Designing a minibinder for a Deinococcus ArsR/SmtB family transcription factor

The target was an ArsR/SmtB family transcription factor from Deinococcus.

Target sequence: MTVATREMQITDMLEALTDPVRVELLRVLREGHEHCQHLPDYLGIHVSDLTKSMNLPQPTVSRHLARLRQVGLVRVERRAQWMYYTRDEAVIASLKQQFNQL

Starting binder sequence: SIRELRPSDAFDILLELMKKHARAMGLIKAAYERADELGLGEEERKRYLREAIYGIVAELAEKDPELRRAVEREIRAERRRRAARS

Computed backbone of the complex, before any changes:
């Protein structure tokens, strides 16, 4: 069971977005989705490719991905021993819907 | 005017340009926390949060041409949708 319930506080998601590294990770994940969403088995971006894209040590990237996963903004898909990350588009849409109610 | 957009459209523009506007997310978070501290009623809370989002986007758009163009593009699109309904 991944995170992203209706009870997740919007302020937790906004806090996660205050860090430029986490913001850049979401941008990289969005670009991957935009370029690859037509592929039938796209699982996301492997953490090693994210570290290359970010030019940061893997422990640093993994820590930020963990925070994004905790607040529900990314999902992880495991295939064998490999971990692939995507933006959780349903959670992003739900966040936008909360603003629609203002 | 930025107020021609729904608050969700204004936020969506920030989300699309996130790497330049991480500070804006902190300002929006602070507005939510402040509304809670003030104990605002439902309508007052909505107004407060709407005005906070609009103000943040407007201020940043004055300083960032990419954001300004995105805001202007969306305002033009909304005006076209309204004209098509009239």
């Amino acid at each position: 069971m991944t995170v992203a319930t209706r009870e997740m506080q919007i302020t937790d998601m906004l806090e996660a977005l205050t860090d430029p590294v986490r913001v850049e990770l979401l941008r990289v994940l969005r670009e991957g989705h935009e370029h690859c969403q037509h592929l039938p088995d796209y699982l996301g971006i492997h953490v090693s490719d994210l570290t290359k894209s970010m030019n940061l040590p893997q422990p640093t990237v993994s820590r930020h991905l963990a925070r994004l996963r905790q607040v529900g903004l990314v999902r992880v898909e495991r295939r064998a021993q490999w971990m692939y990350y995507t933006r959780d588009e349903a959670v992003i849409a739900s966040l936008k819907q909360q603003f629609n109610q203002l | 005017s930025i107020r021609e957009l729904r608050p969700s459209d204004a936020f969506d523009i920030l989300l699309e340009l996130m790497k330049k506007h991480a500070r804006a997310m902190g300002l929006i978070k602070a507005a939510y926390e402040r509304a809670d501290e003030l104990g605002l009623g439902e309508e007052e809370r909505k107004r407060y949060l709407r005005e906070a989002i609009y103000g943040i986007v407007a201020e940043l758009a004055e300083k960032d041409p990419e954001l300004r163009r995105a805001v202007e593009r969306e305002i033009r699109a909304e005006r076209r949708r309204r004209a098509a309904r009239s």

All structures and binding effects described here were predicted by computation, and none was measured in an experiment.

Trial 1. F11Q made predicted affinity fall sharply from that of the starting design, the first baseline. Phe11, in the binder's first helix, had rested against the target's Leu14, Leu95 and Phe99, whereas the glutamine variant could not be placed reliably on the target. A polar amide is probably a poor substitute for an aromatic ring in such hydrophobic surroundings. The baseline stayed.

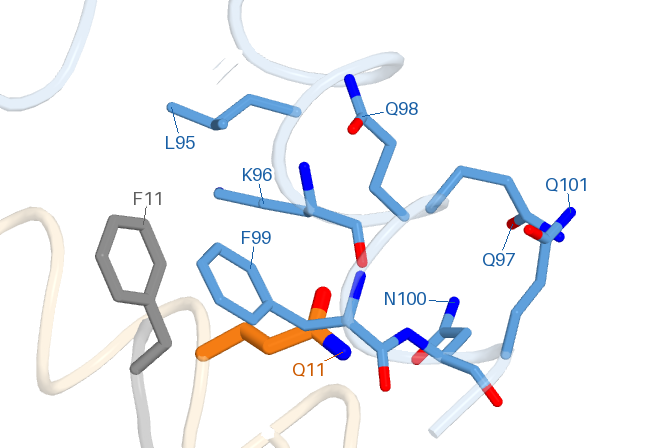
F11Q laid onto the earlier design's pose near target Leu95, Lys96 and Phe99, with the old side chain gray, the new one orange and target residues blue. Throughout, dashed lines are the polar contacts of just the one model drawn; a bond that most other predictions lack is treated as absent in the text.

Trial 2. F11W + L49R lowered predicted affinity and was not kept. The binder's Trp11 met the same target residues as phenylalanine had, and Arg49, in its third helix, still lay against target Leu102. Elsewhere, binder Lys19 gained a salt bridge to target Glu24, but binder Asp36 came near the like-charged target Glu7. That repulsion, the larger ring or the charge beside a leucine could each have contributed.

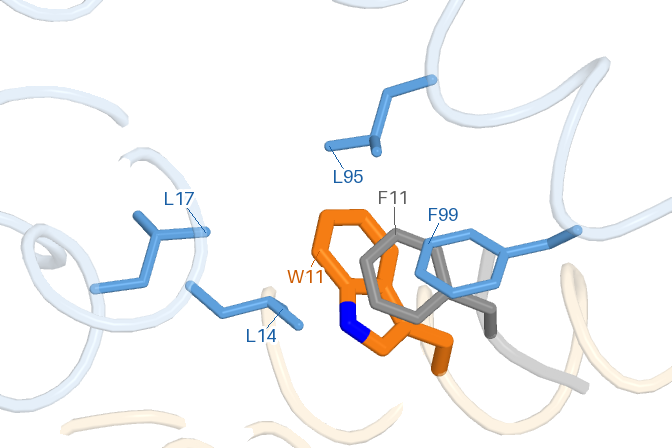
F11W with target Leu14, Leu17, Leu95 and Phe99.

Trial 3. With E16K + K29Y, predicted affinity fell, leaving the baseline in place. The binder's Glu16 had formed a salt bridge with target Arg30, which lysine only grazed. In the second helix, Tyr29 retained the old lysine's contacts with target Thr11, Leu14 and Glu15, while binder Ala22 lost target Thr18. Reversing the charge opposite an arginine was a plausible cause, though it was not tested alone.

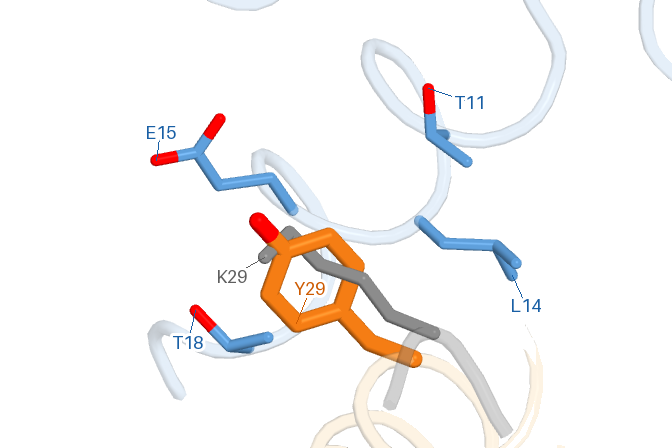
K29Y with target Thr11, Leu14, Glu15 and Thr18.

Trial 4. S8T + L49F brought a steep fall in predicted affinity and was discarded. The binder's Ser8 had touched target Phe99 and hydrogen-bonded to target Asn100, and its Leu49 had leaned on target Leu102. No trustworthy arrangement of the new complex emerged. Both replacements add bulk, so crowding was possible at either site.

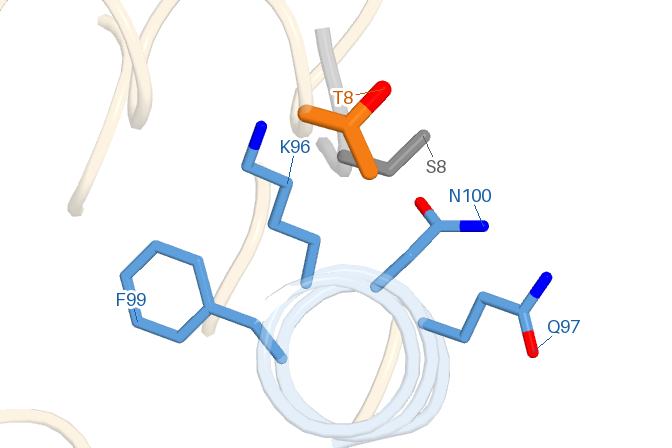
S8T with target Lys96, Gln97, Phe99 and Asn100.

Trial 5. Under R6P + I13V + R68K, predicted affinity fell heavily, and the binding geometry became uncertain. Arg6, in the loop before the binder's first helix, had only brushed target Asn100, and binder Ile13 and Arg68 had no consistent target partners. Direct contacts therefore did not explain the loss, although proline might have constrained the loop unfavorably. The baseline was unchanged.

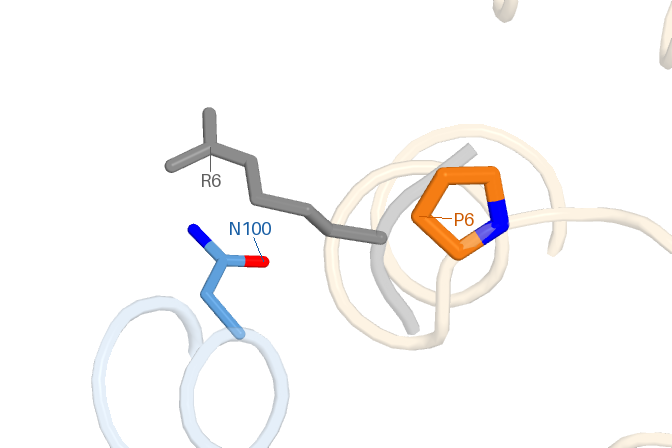
R6P beside target Asn100.

Trial 6. E16Q + R50Q + I53L also sent predicted affinity far down and was dropped. In the baseline, binder Glu16 paired with target Arg30, binder Arg50 hydrogen-bonded to the backbone of target Leu102, and binder Ile53 sat against target Phe99. The variant yielded no dependable model of the complex. Because the mutations removed charges and reshaped a hydrophobic side chain together, none could be singled out.

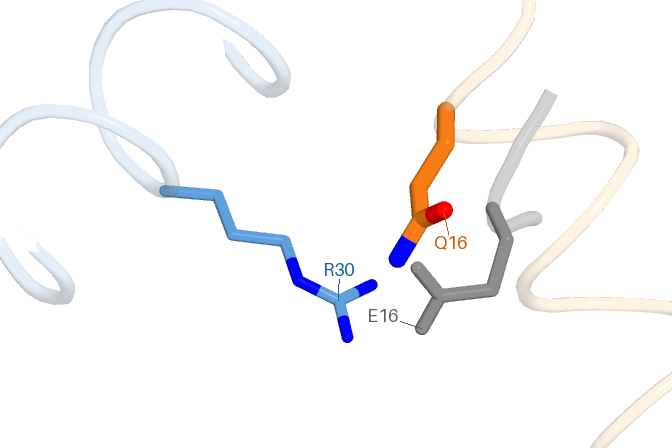
E16Q opposite target Arg30.

Trial 7. G26K left predicted affinity about level. Gly26, in the binder's second helix, had scarcely reached target Thr18, and lysine now lay against it. The position evidently had room for a long side chain, but the added contact brought no clear benefit, so the baseline kept its glycine.

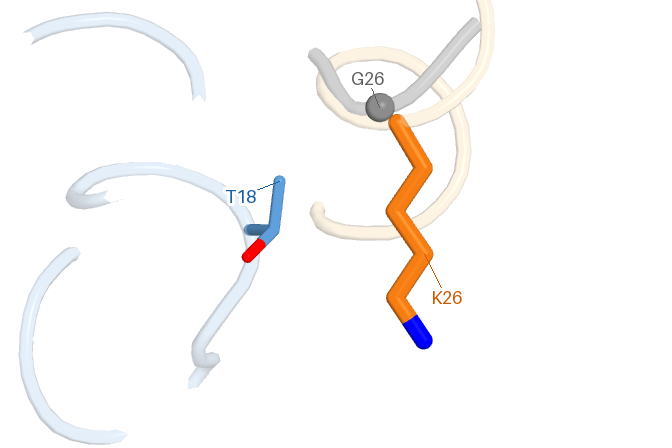
G26K beside target Thr18.

Trial 8. Predicted affinity changed little with K29F + Y32F + E33K, which was not adopted. The binder's Phe29 added target Thr18 to the lysine's former partners. Its Phe32 kept target Ile10, Leu14 and Phe99 but lost Thr11, as did position 33, whose contact had been faint. Binder Phe11 gained target Lys96, and binder Ala22 lost target Thr18. The tyrosine hydroxyl seemed dispensable, at least in this combination.

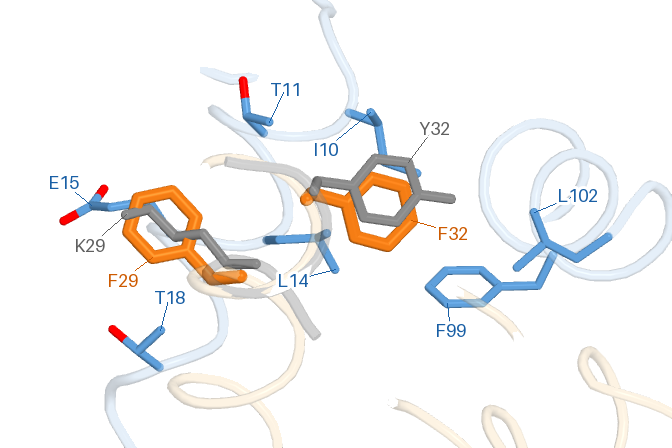
Y32F and K29F with target Ile10, Thr11, Leu14, Glu15, Thr18 and Phe99.

Trial 9. Y32K alone caused predicted affinity to fall and was rejected. The binder's tyrosine had covered target Ile10, Thr11, Leu14 and Phe99, while lysine lay against target Glu15 instead. The whole binder shifted, and its Phe11 exchanged target Leu95 for Met13. Since phenylalanine had been tolerated in trial 8, a ring at position 32 probably helped seat the binder on this largely hydrophobic patch.

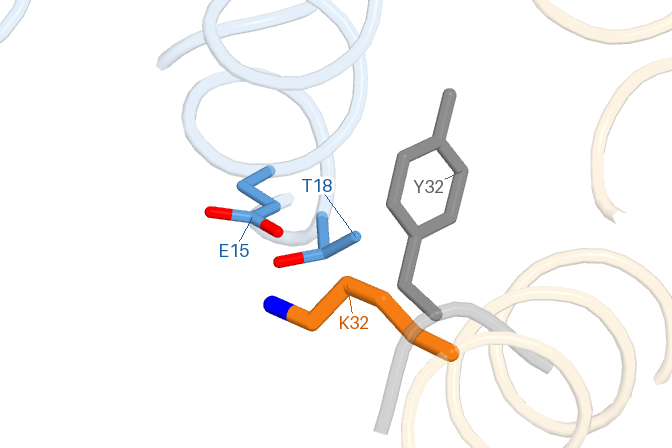
Y32K near target Glu15 and Thr18, with the old binder laid onto the new pose.

Trial 10. E16D + M18P raised predicted affinity and became the baseline. The binder's shorter Asp16 preserved the salt bridge with target Arg30. Near the start of the second helix, Met18 had touched target Val23 and Leu26, whereas Pro18 met Val23, Glu24 and Arg27. Binder Ser8 traded its packing against target Phe99 and Asn100 for a backbone hydrogen bond to Asn100, and binder Phe11 lost target Leu14. Proline often suits a helix's first turn and may have steadied this one, but either mutation could have supplied the gain.

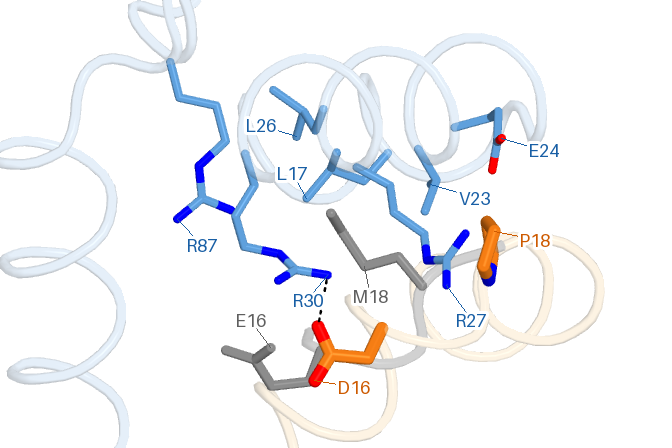
M18P and E16D with target Val23, Glu24, Leu26, Arg27 and Arg30.

Trial 11. Predicted affinity fell with L15F, so leucine was retained. Leu15, in the binder's first helix, had been in loose contact with target Leu17, Val23 and Arg27; phenylalanine pressed against Leu17, Ile92 and Lys96. Meanwhile, binder Ser8 lost its backbone hydrogen bond to target Asn100, and binder Arg6 lost contact with that residue. The bigger side chain may have won its own contacts by displacing the rest of the helix.

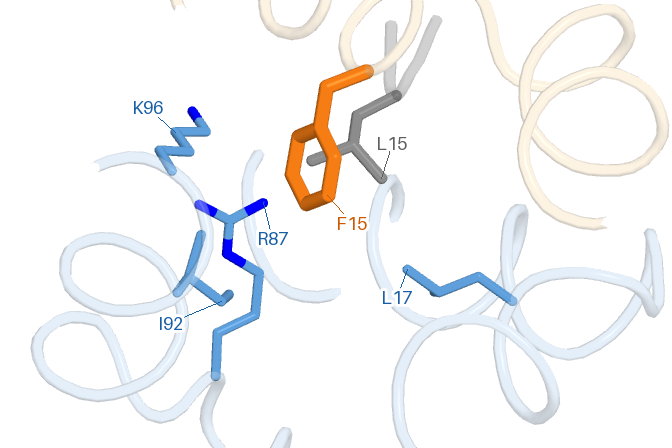
L15F with target Leu17, Arg87, Ile92 and Lys96.

Trial 12. R6K + K46R + R50F produced a large fall in predicted affinity and was set aside. Binder Lys6 hardly reached target Asn100. In the third helix, Arg46 and Phe50 both touched target Leu102, but phenylalanine could not make the backbone hydrogen bond that Arg50 had provided. Binder Pro18 and Ala22 also lost target Arg27 and Pro20, respectively. Removing the polar side chain at position 50 may have mattered, although that mutation was not isolated.

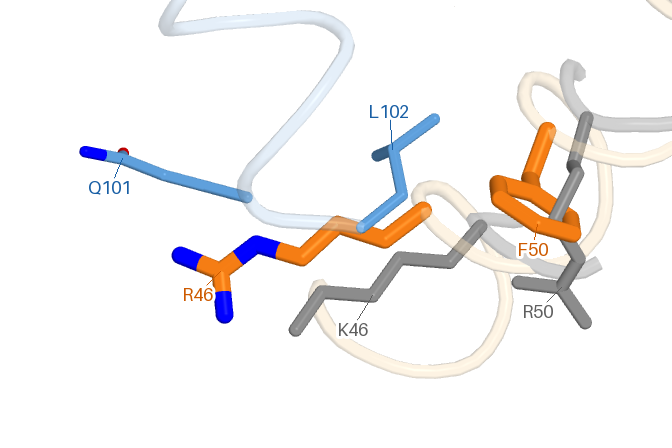
K46R and R50F with target Gln101 and Leu102.

Trial 13. P7K + F11M reduced predicted affinity, and the baseline held. The binder's Lys7 reached target Leu102 as well as Phe99, but its Met11 kept only Phe99 and gave up Leu95. Binder Ser8 lost target Lys96 and the backbone hydrogen bond to Asn100. Flexible methionine may have fitted less snugly than phenylalanine, or removing proline may have loosened the start of the helix.

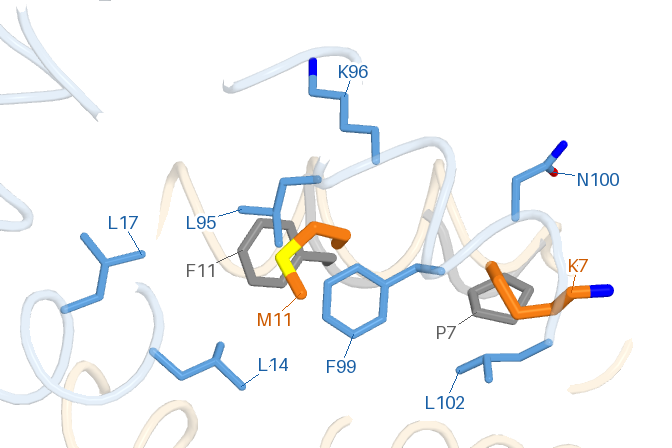
F11M and P7K with target Leu14, Leu95, Lys96, Phe99 and Leu102.

Trial 14. With A10L, predicted affinity rose, and the mutation joined the baseline. Neither alanine nor leucine at this position in the binder's first helix made lasting contact with the target. However, neighboring Phe11 gained target Leu17 and Lys96, and binder His21 gained target Val23, while binder Asp12, Pro18 and Ala22 lost some packing. The effect was presumably indirect, perhaps through internal packing that adjusted how the helices met the target.

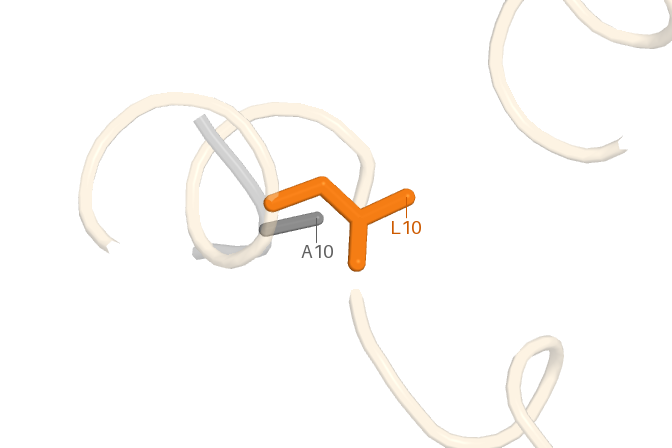
A10L, with no target residue near enough to be drawn.

Trial 15. D12E + K29M lowered predicted affinity and was not carried forward. The binder's Glu12 maintained the salt bridge to target Lys96 and added packing there, and its Met29 still touched target Thr11, Leu14 and Glu15. Yet binder Phe11 lost target Lys96, and binder Ser8 lost its backbone hydrogen bond to target Asn100. The longer acid may have disturbed its neighbors, or the removal of a positive charge near target Glu15 may have been costly.

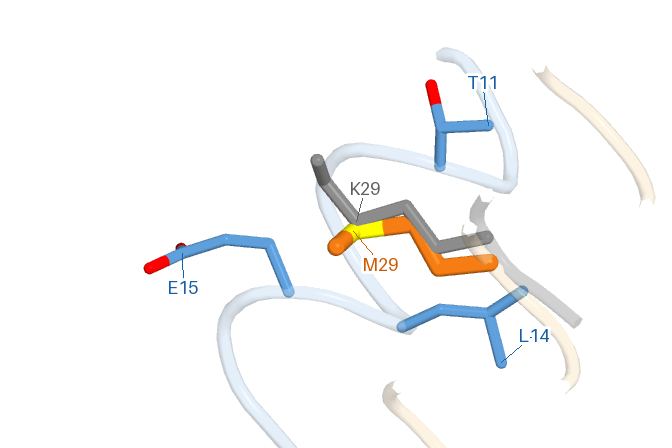
K29M with target Thr11, Leu14 and Glu15.

Trial 16. Predicted affinity fell a long way with P7F + S8N + P18R, and the baseline stood. Binder Phe7 added contact with target Leu102, but binder Asn8 made none of serine's hydrogen bonds to target Asn100. Binder Arg18 put a positive charge close to target Arg27, where proline had nestled. Repulsion, lost hydrogen bonds and the removal of both prolines were all plausible contributors.

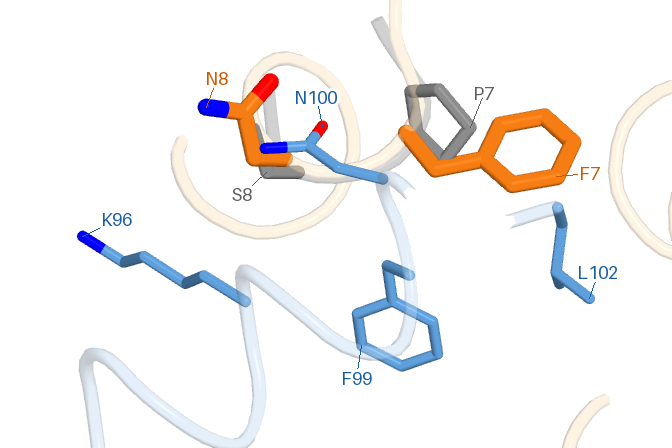
S8N and P7F with target Lys96, Phe99, Asn100 and Leu102.

Trial 17. R6K + H21F + A83R made predicted affinity rise, giving a new baseline. His21, in the binder's second helix, had hydrogen-bonded to the backbone of target Leu17 and touched Thr18, Pro20 and Val23. Phenylalanine instead lay against Leu17 and Val23, a natural hydrophobic match. Binder Lys6 had little contact with target Asn100, and Arg83, in the fourth helix, had no regular partner on the target. Binder Pro7, Leu15 and Lys19 gained target Asn100, Arg30 and Pro20, respectively, while binder Phe11 lost target Leu17. The new ring offered an appealing explanation, but it was never tested alone.

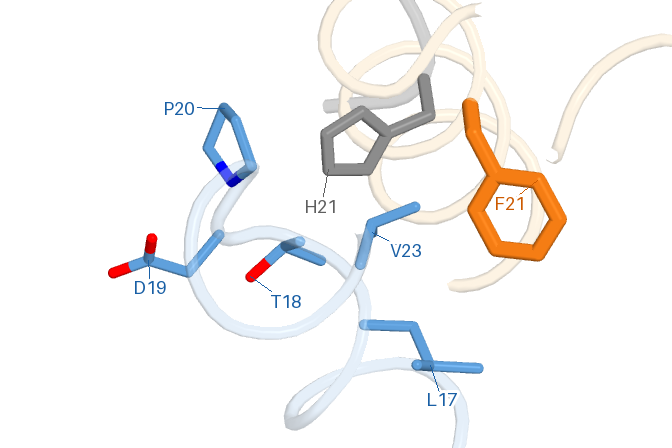
H21F with target Leu17, Thr18, Asp19, Pro20 and Val23.

Trial 18. S8N + L15V + R50Q led to a fall in predicted affinity and was not retained. Binder Asn8 kept the backbone hydrogen bond to target Asn100 but lost serine's other one. The shorter Val15 only skimmed target Arg27 and Arg30, against which leucine had rested. Binder Gln50 formed a hydrogen bond to the backbone of target Leu102, which apparently did not offset the other changes.

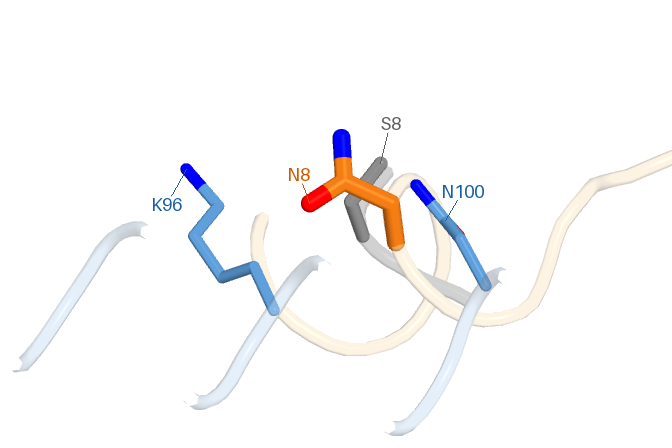
S8N with target Lys96 and Asn100.

The best design overall came from trial 17 and carried R6K + A10L + E16D + M18P + H21F + A83R. Its predicted affinity was far above that of the starting design, and its interface was modelled with confidence.

Final binder sequence: SIRELKPSDLFDILLDLPKKFARAMGLIKAAYERADELGLGEEERKRYLREAIYGIVAELAEKDPELRRAVEREIRAERRRRRARS

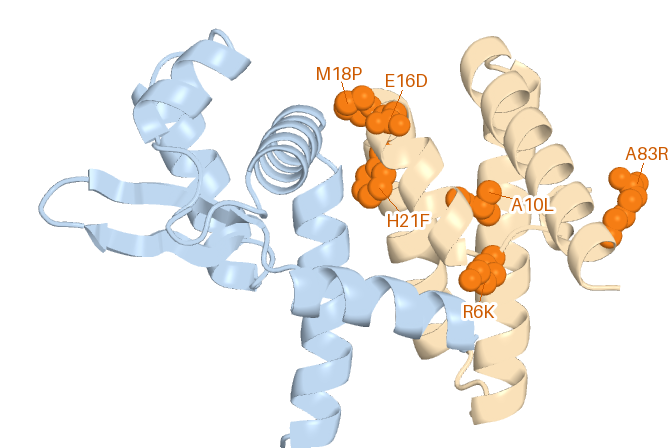
The whole final complex, with the target pale blue, the binder pale orange and side chains that differ from the start shown as orange spheres.

For this target, the predictions favored a hydrophobic center with complementary charges around it. Binder Phe11 lay against target Ile92, Leu95, Lys96 and Phe99, and an aromatic ring at binder position 32 covered target Ile10, Leu14 and Phe99. Binder Phe21 and Met25 met target Leu17, binder Pro7 and Ile53 met target Phe99, and binder Lys46, Leu49 and Arg50 gathered around target Leu102. Acids at binder positions 12 and 16, both aspartate in the best design, paired with target Lys96 and with target Arg27 and Arg30, respectively, while binder Arg45 paired with target Glu7. The favored binder also had a small serine at 8 to hydrogen-bond with target Asn100, proline at 18 beside target Val23, and leucines at 10 and 15.

The clearest things to avoid, judging by single mutations, were glutamine at binder position 11, lysine at 32 and phenylalanine at 15. Evidence from combined mutations also argued, less firmly, against positive charges at 16 or 18, larger side chains at 8, and replacing Pro7 or Arg50. Extra contact was not enough on its own: the predictions favored side chains that fitted without unsettling their neighbors.